# Mutating a nanobody against ThiS

The target was the bacterial sulfur carrier protein ThiS.

Target sequence: MQIVVNGREMTVAAGATLRQVLDDLGLGEAPVVAEVDGEIIPREQWGGFVLQPQGRVEVVRFVGGG

Starting nanobody, numbered sequentially: QVQLQESGGGLVQAGGSLRLSCAASGTTVSDSLMGWYRQAPGKERELVASINIIDMEIYADSVKGRFTISRDNAKNTVYLQMNSLKPEDTAVYYCAVKDSADGERRGGFDYWGQGTQVTVSS

Co-folded model of the target and the binder:
Amino acid sequence: MQIVVNGREMTVAAGATLRQVLDDLGLGEAPVVAEVDGEIIPREQWGGFVLQPQGRVEVVRFVGGG
Amino acid sequence: QVQLQESGGGLVQAGGSLRLSCAASGTTVSDSLMGWYRQAPGKERELVASINIIDMEIYADSVKGRFTISRDNAKNTVYLQMNSLKPEDTAVYYCAVKDSADGERRGGFDYWGQGTQVTVSS
């Protein structure tokens, strides 16, 4: 299925969760915030969040330390 | 089909430099987690460097400050610049990519190149 990540269309496995996609992109352990279709998805919910075709994922890095 | 072709290995004197190249096909390097691994004879394969889709770089402690991962999206190629080489850097170096469209493997990299030999003489 096709999704959009940071404005780029990507092919991912059908039925993929947000956790799976972010892990595959090297972001699963990174200090990032993930938003799907305008809603911030907390890290603890990534594994239960099933992405839909044409889902829009925005991933941003924490800046300035933490 | 994802294919990775490493090049740039060879014999170099300690203190020297080499740049490894990994030309990719069947995947887009800017949209993928890319990595370099190495394996010395009798040792386990270890991560050397990786770069993710937001350009965050990870390096093994043994190479920090000496090696730099980068990519050229126009050439669909990933590089490993290796400076201040030491004899302990002698290994076969592998390029690797994680394919987000392949849901069968979890963790680790899905596709690997054939490897390029780097030999650092003292």

All structures and outcomes here were computed rather than measured, with each effect drawn from a comparison of predicted interfaces.

## 1. Ile54Trp and Lys98Tyr

The first mutant put aromatic rings in place of the nanobody's Ile54 in CDR2 and Lys98 in CDR3. Neither had assignable contacts, because the starting design could not be placed reliably on ThiS. The predicted verdict was a loss, and the starting design remained the running best. The mutant's placement was also uncertain, so no contacts explained the result.

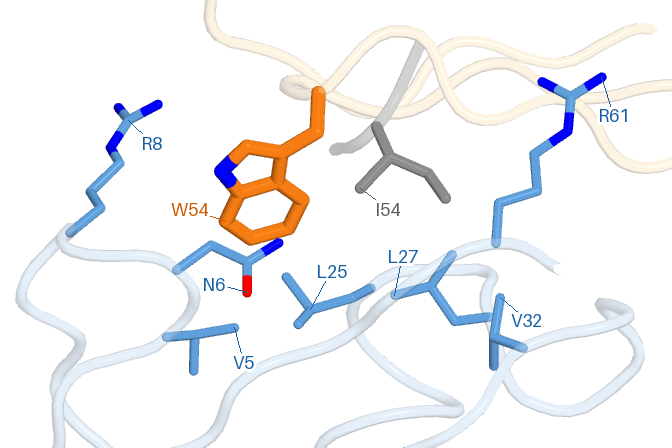
Ile54Trp with target Arg8, Leu27 and Arg61, showing the old side chain in gray, the new one in orange and target residues in blue. Each close-up shows one of several predicted models, with close polar atoms joined by dashes; some don't hold up in repeat predictions, and the text doesn't count them.

## 2. Leu33Tyr and Ser100Ile

Leu33 in CDR1 and Ser100 in CDR3 likewise had no known partners. With tyrosine and isoleucine there, the nanobody's modelled hold on the target was stronger, and this mutant became the running best.

A defined pose emerged, with Tyr33 against target Leu25 and Gly26, and Ile100 against target Met10, Asp24 and Leu25. The larger side chains probably covered nonpolar surface where a target helix met a strand, though their contributions could not be separated.

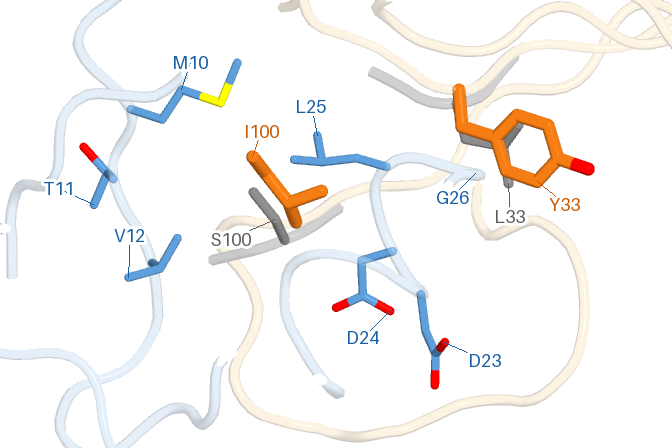
Leu33Tyr and Ser100Ile with target Met10, Asp24, Leu25 and Gly26.

## 3. Ile100Val and Arg105Tyr

Ile100 lay against target Met10, Asp24 and Leu25, while Arg105, also in CDR3, touched target Gln20 and formed a salt bridge with Asp24. Versus the running best, the mutant was predicted to be the weaker binder and was dropped. It had no dependable pose. Valine offers less nonpolar surface than isoleucine, and tyrosine cannot form a salt bridge, so either mutation may have hurt.

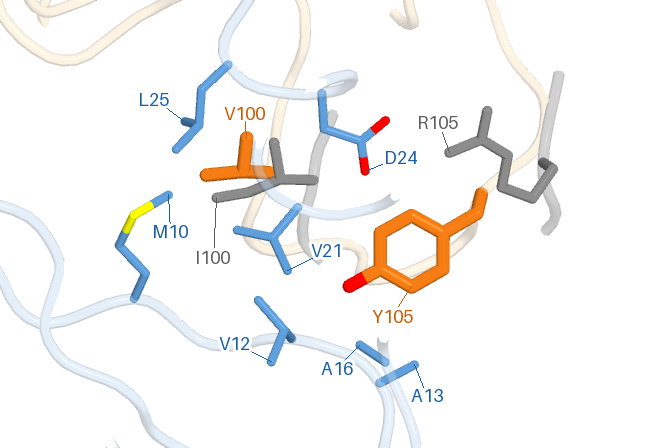
Ile100Val and Arg105Tyr with target Met10, Val21, Asp24 and Leu25.

## 4. Tyr33Leu and Gly103Ile

Tyr33, which rested on target Leu25 and Gly26, reverted to leucine, and Gly103 in CDR3, which grazed target Ala13, became isoleucine. The model suggested that this left affinity far lower than before, and neither mutation was kept. The pose became uncertain. A flat ring may suit the end of the target helix better than a branched chain, although Gly103Ile could have shared the blame.

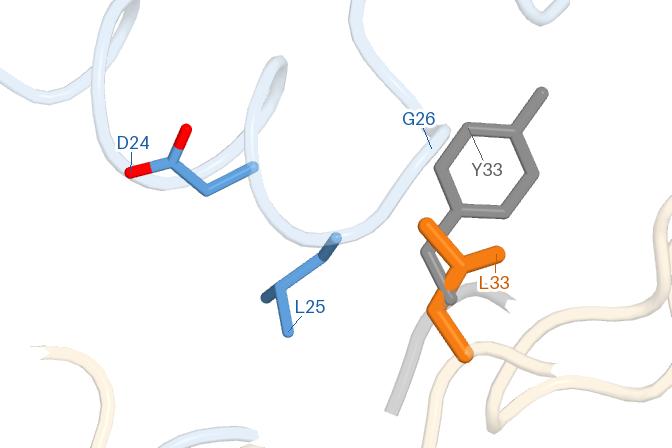
Tyr33Leu with target Asp24, Leu25 and Gly26.

## 5. Ser30Glu, Ile100Lys and Ala101Lys

Three charges were introduced together. Ser30 in CDR1 had made a backbone hydrogen bond to target Arg8, Ile100 had covered target Met10, Asp24 and Leu25, and Ala101 had brushed target Thr11 and Ala13. The computed verdict was a loss, so the running best stood. No clear pose remained. One plausible cost was putting lysine, whose charge prefers water, on a largely nonpolar patch.

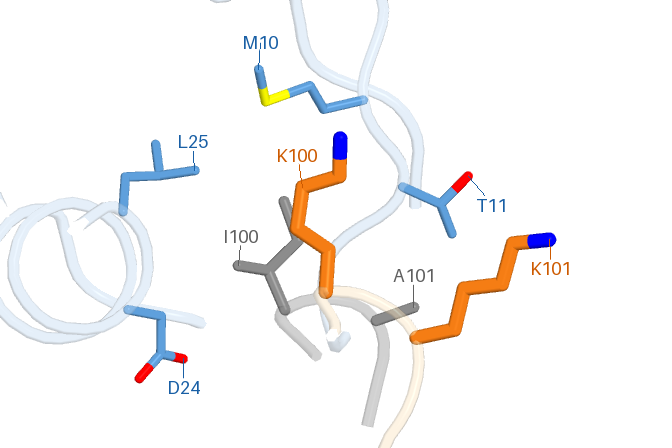
Ile100Lys and Ala101Lys, overlaid on the earlier pose, with target Met10, Thr11, Asp24 and Leu25.

## 6. Asn52Val, Ile53Val and Arg105His

In CDR2, Asn52 touched target Gly26 and Leu27 and hydrogen-bonded to that glycine's backbone. Ile53 met target Leu25 and Leu27, with a backbone hydrogen bond to Arg8, while Arg105 engaged target Gln20 and Asp24. With all three replaced, the predicted hold was much weaker, and the mutant was discarded.

It could not be positioned with confidence. Branching at 52, a shorter side chain at 53 or the exchange of a salt-bridging arginine for mostly neutral histidine might each have contributed.

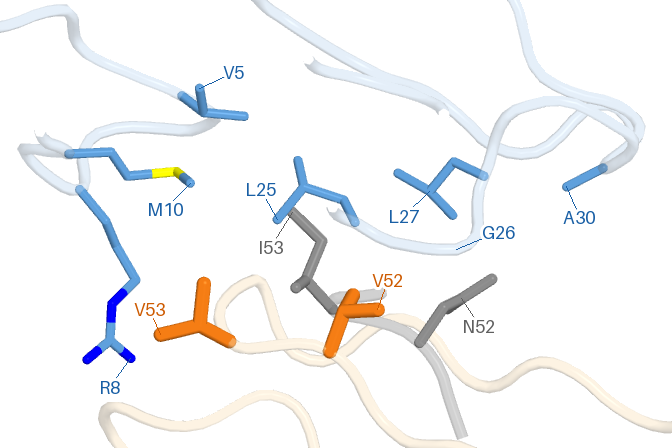
Asn52Val and Ile53Val with target Arg8, Leu25, Gly26 and Leu27.

## 7. Ser30Asp, Lys98Arg and Ala101Gln

Before mutation, the backbone of Ser30 bonded to target Arg8, Lys98 leaned on target Asp24, and Ala101 skimmed target Thr11 and Ala13. Against the running best, this mutant was expected to bind more weakly and was set aside. Aspartate near a target arginine and arginine near a target aspartate look complementary, but no reliable pose resulted, and the cause remained unclear.

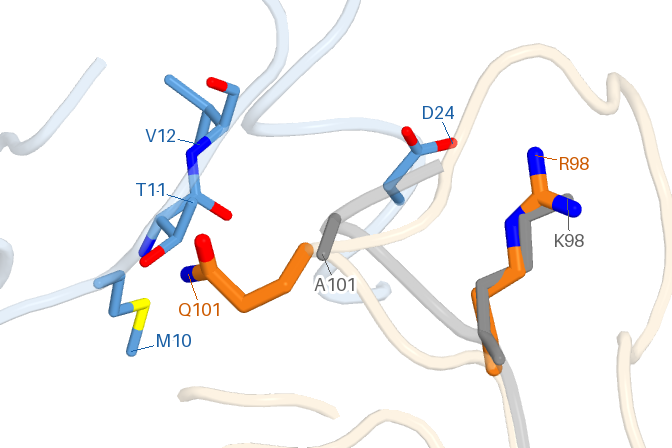
Lys98Arg and Ala101Gln, overlaid on the earlier pose, with target Met10, Thr11 and Asp24.

## 8. Asn52Tyr and Ile100Phe

Aromatic residues replaced Asn52, beside target Gly26 and Leu27, and Ile100, over target Met10, Asp24 and Leu25. The model put affinity far below that of the running best, which stayed in place. The nanobody no longer had a settled position, perhaps because one or both sites lacked room for a rigid ring.

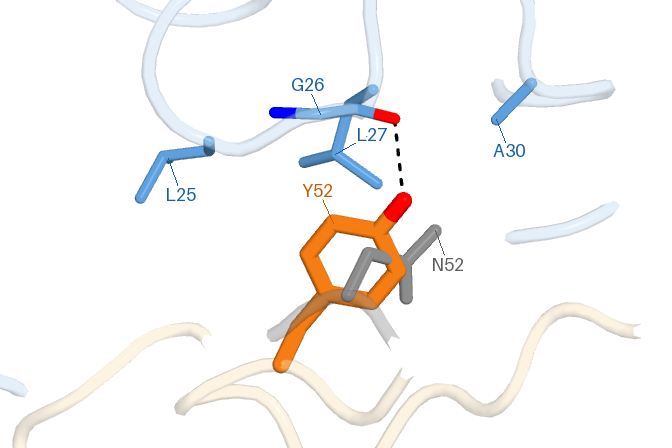
Asn52Tyr with target Leu25, Gly26, Leu27 and Ala30.

## 9. Tyr33Arg and Ile100Phe

Both original residues touched target Leu25, with Tyr33 also reaching the target's Gly26 and Ile100 its Met10 and Asp24. The predicted verdict was a large loss, and the pair was rejected. There was no trustworthy pose to inspect, but a charge and a bulky ring may have spoiled the fit around target Leu25. Ile100Phe had now appeared in two large losses, though never alone.

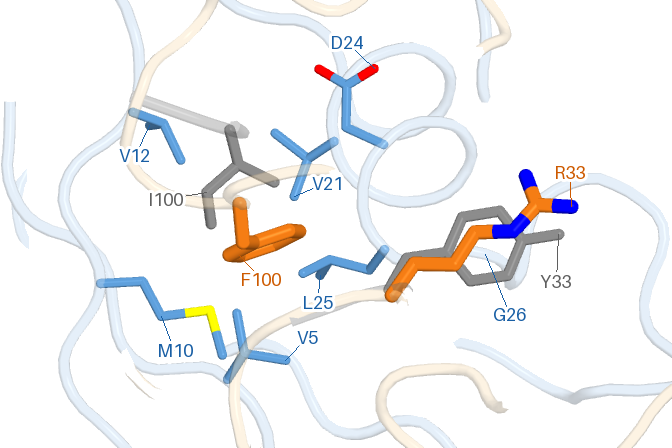
Tyr33Arg and Ile100Phe, overlaid on the earlier pose, with target Met10, Asp24, Leu25 and Gly26.

## 10. Ser30Phe and Asn52Glu

Ser30 had bonded through its backbone to target Arg8, and Asn52 had sat against the target loop at Gly26 and Leu27. In this mutant, the computed hold was much weaker, leaving the running best unchanged. Placement was again unresolved. Glutamate is longer than asparagine and charged, which could sit poorly beside backbone carbonyls, but the phenylalanine might also have been responsible.

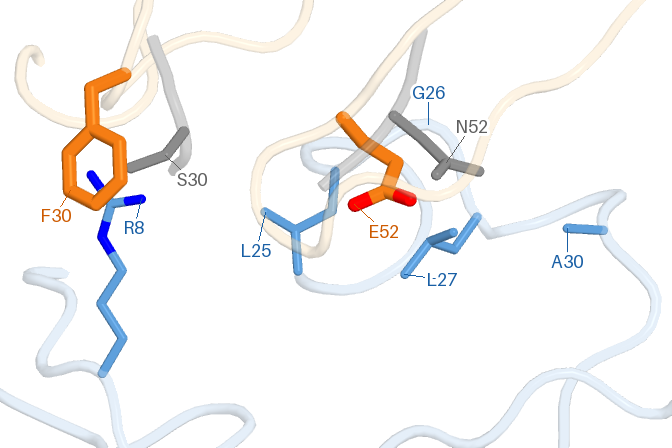
Ser30Phe and Asn52Glu with target Arg8, Gly26 and Leu27.

## 11. Gly103Leu and Glu104Leu

Two adjacent CDR3 residues became leucine. Gly103 had only grazed target Ala13, and Glu104 had no consistent partner. Versus the running best, the mutant was predicted to be the stronger binder, and it took over that role.

Leu103 settled against target Val12, Asp24 and Leu25 and formed a backbone-to-backbone hydrogen bond with Thr11. Leu104 covered target Thr11, Val12 and Ala13. Two nearly idle positions now supplied nonpolar surface along the target strand, which probably explained the gain.

The pose also shifted. The backbones of binder Asp31 and Asp55 bonded to target Arg8 and Arg61, respectively, and binder Ile100 reached Arg8 too. Meanwhile, Asn52 drew away from target Gly26, and Ile53 lost its bond to target Arg8 and its steady contact with Leu25.

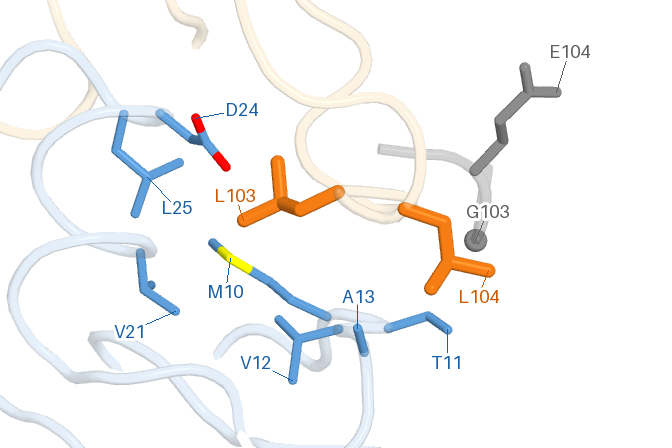
Gly103Leu and Glu104Leu, with the previous binder overlaid on the new pose, beside target Thr11, Val12, Ala13 and Leu25.

## 12. Ser30Arg, Ile100Met and Asp102Ser

Ser30 and Asp102 made only glancing contact with target Arg8 and Thr11, respectively, whereas Ile100 pressed on target Arg8, Met10 and Leu25. The model suggested higher affinity than before, and all three mutations were carried forward.

Arg30 and Ser102 stayed peripheral, and Met100 kept target Arg8 and Leu25. Binder Leu103 picked up target Met10, while Tyr33 and Lys98 gained contact with target Asp24. Flexible, unbranched methionine may have let its neighbors settle closer, although its effect was not isolated.

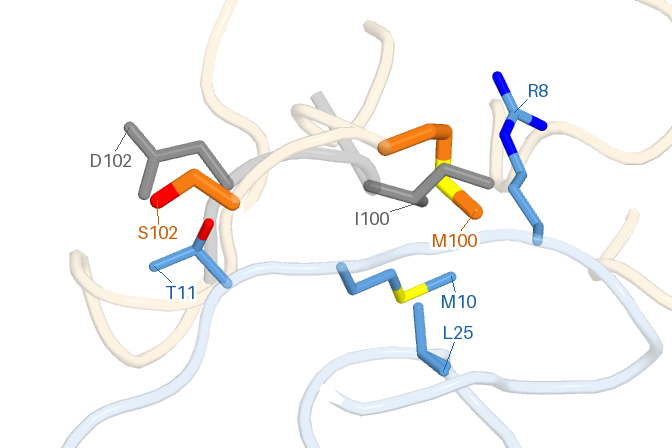
Ile100Met and Asp102Ser with target Arg8, Met10, Thr11 and Leu25.

## 13. Met56Phe and Met100Val

Met56 in CDR2 rested on target Ala30 and Pro31, and Met100 on target Arg8 and Leu25. The computed verdict on replacing them was a large loss, so both methionines stayed.

Phe56 found no additional partners. Val100 touched target Met10 and Leu25 but not Arg8. Elsewhere, Lys98 lost target Asp24, and Leu103 lost target Met10 and Val21. Short, branched valine may have disturbed the seating of CDR3, though a cost from Phe56 could not be excluded.

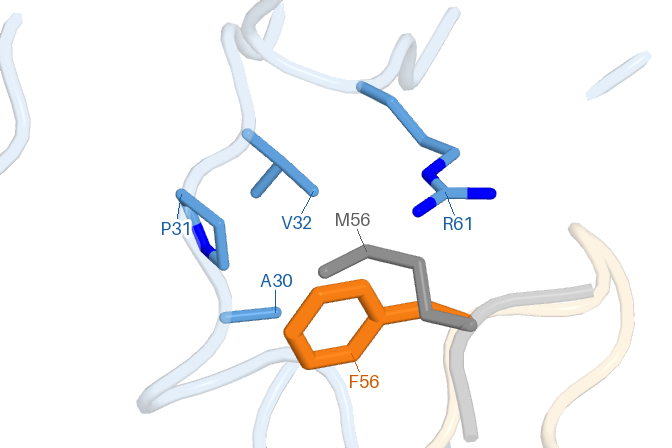
Met56Phe with target Ala30, Pro31, Val32 and Arg61.

## 14. Ile53Arg and Ser102Leu

In the running best, Ile53 lay against target Leu25 and Leu27, while Ser102 just reached target Thr11. In the mutant, the modelled hold was far weaker, and neither mutation survived. No convincing pose was found. Forcing a long, charged arginine against two target leucines seemed the likelier cause, given how little position 102 had touched.

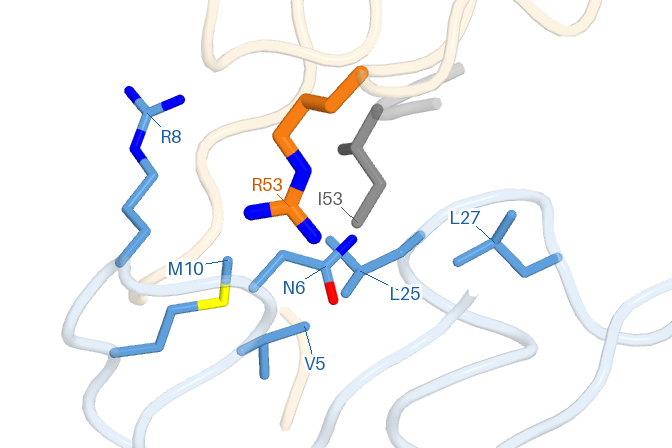
Ile53Arg, overlaid on the earlier pose, with target Arg8, Leu25 and Leu27.

## 15. Asn52Ala, Ile54Val and Met56Tyr

All three mutations fell in CDR2, where Asn52 touched target Leu27, Ile54 touched target Leu27 and Arg61, and Met56 touched target Ala30 and Pro31. Compared with the running best, the mutant was expected to bind more strongly, and it became the new running best.

Ala52 met target Gly26, Val54 retained target Arg61, and Tyr56 spread across target Leu27, Glu29, Ala30 and Pro31. Lys98 gave up target Asp24. Two smaller side chains may have made room for the tyrosine to lie along the target loop. The similar Phe56 had reached less of that loop when Asn52 and Ile54 were still present.

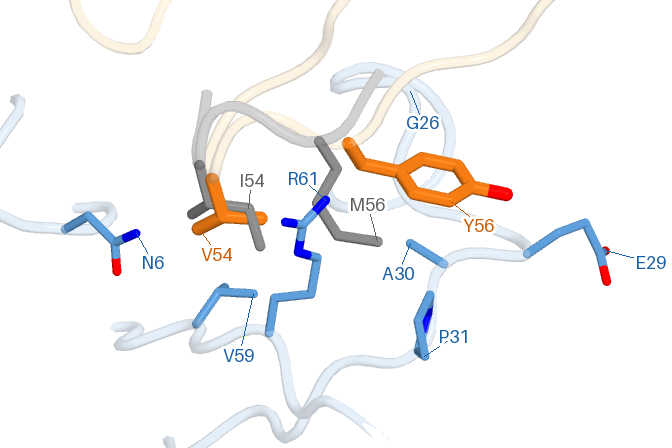
Ile54Val and Met56Tyr with target Glu29, Ala30, Pro31 and Arg61.

## 16. Arg30Tyr, Ile53Phe and Asp55Gln

Arg30 and Asp55 now made backbone hydrogen bonds to target Arg8 and Arg61, respectively, and Ile53 contacted target Leu27. The model suggested that the mutations left affinity much lower, and they were abandoned.

Tyr30 had no stable partner, although binder Asp31 gained a backbone bond to target Arg8. Gln55 preserved the bond to target Arg61. Phe53 reached target Asn6, Leu25 and Leu27, but Ala52 lost target Gly26. The larger ring may have nudged CDR2 out of place, so touching more residues need not mean fitting better.

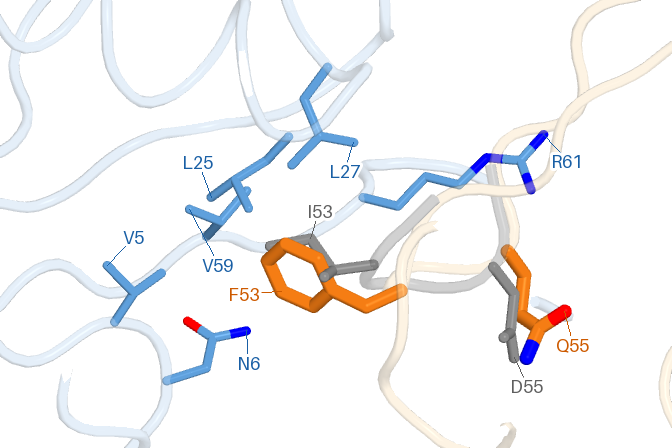
Ile53Phe and Asp55Gln with target Asn6, Leu25, Leu27 and Arg61.

## 17. Met100Val and Ala101Arg

Met100 sat on target Arg8 and Leu25, and Ala101 shared a backbone-to-backbone hydrogen bond with target Thr11. The predicted verdict was a loss, and the running best was retained.

Arg101 kept that bond and Val100 added target Met10, yet Leu103 lost target Val21. The same contact had vanished with Met100Val in mutant 13, suggesting that valine compromised the nearby leucine's fit, though Arg101 may also have mattered.

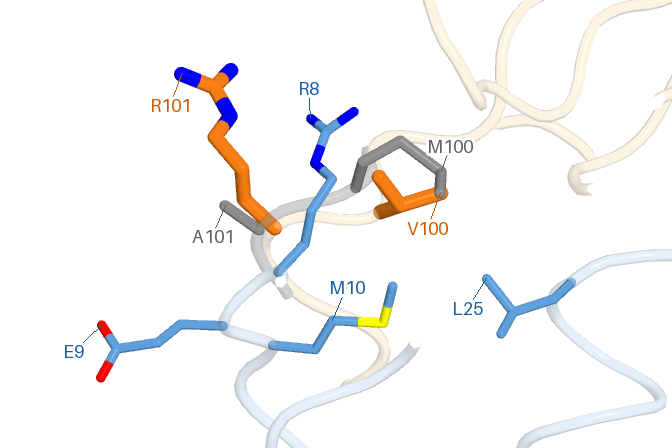
Met100Val and Ala101Arg with target Arg8, Glu9, Met10 and Leu25.

## The resulting design and what ThiS wants

The best design overall was mutant 15, predicted to bind far better than the start, with moderate confidence in its interface. It carried Ser30Arg, Leu33Tyr, Asn52Ala, Ile54Val, Met56Tyr, Ser100Met, Asp102Ser, Gly103Leu and Glu104Leu.

Final sequence: QVQLQESGGGLVQAGGSLRLSCAASGTTVRDSYMGWYRQAPGKERELVASIAIVDYEIYADSVKGRFTISRDNAKNTVYLQMNSLKPEDTAVYYCAVKDMASLLRRGGFDYWGQGTQVTVSS

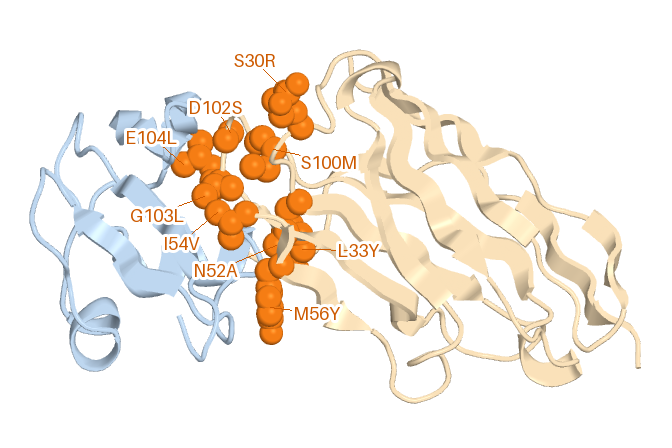
The whole final complex, with ThiS in pale blue, the nanobody in pale orange and side chains that differ from the start as orange spheres.

The predictions favored nonpolar cover for the target's Met10 to Val12 strand and the neighboring helix at Val21 and Leu25. Binder leucines at 103 and 104 and methionine or isoleucine at 100 supplied it, with Tyr33 over the helix end. Along the target loop from Gly26 to Pro31, they favored a CDR2 combining small Ala52, aliphatic Ile53 and Val54, and broad Tyr56.

Polar contacts framed this surface. The binder's backbone bonded to target Arg8 from position 30, Arg61 from 55, Thr11 from 101 and 103, and Asp24 from 107. Binder Arg106 added a salt bridge to target Asp24.

The predictions disfavored mutants that replaced Tyr33 or Ile53, put valine, tyrosine or glutamate at 52, or put valine, phenylalanine or lysine at 100. Acidic or aromatic residues at 30 and long polar ones at 101 also appeared only in losses. Because mutations always came in groups, these preferences are best read as combinations, favoring nonpolar side chains sized to leave their neighbors' contacts intact.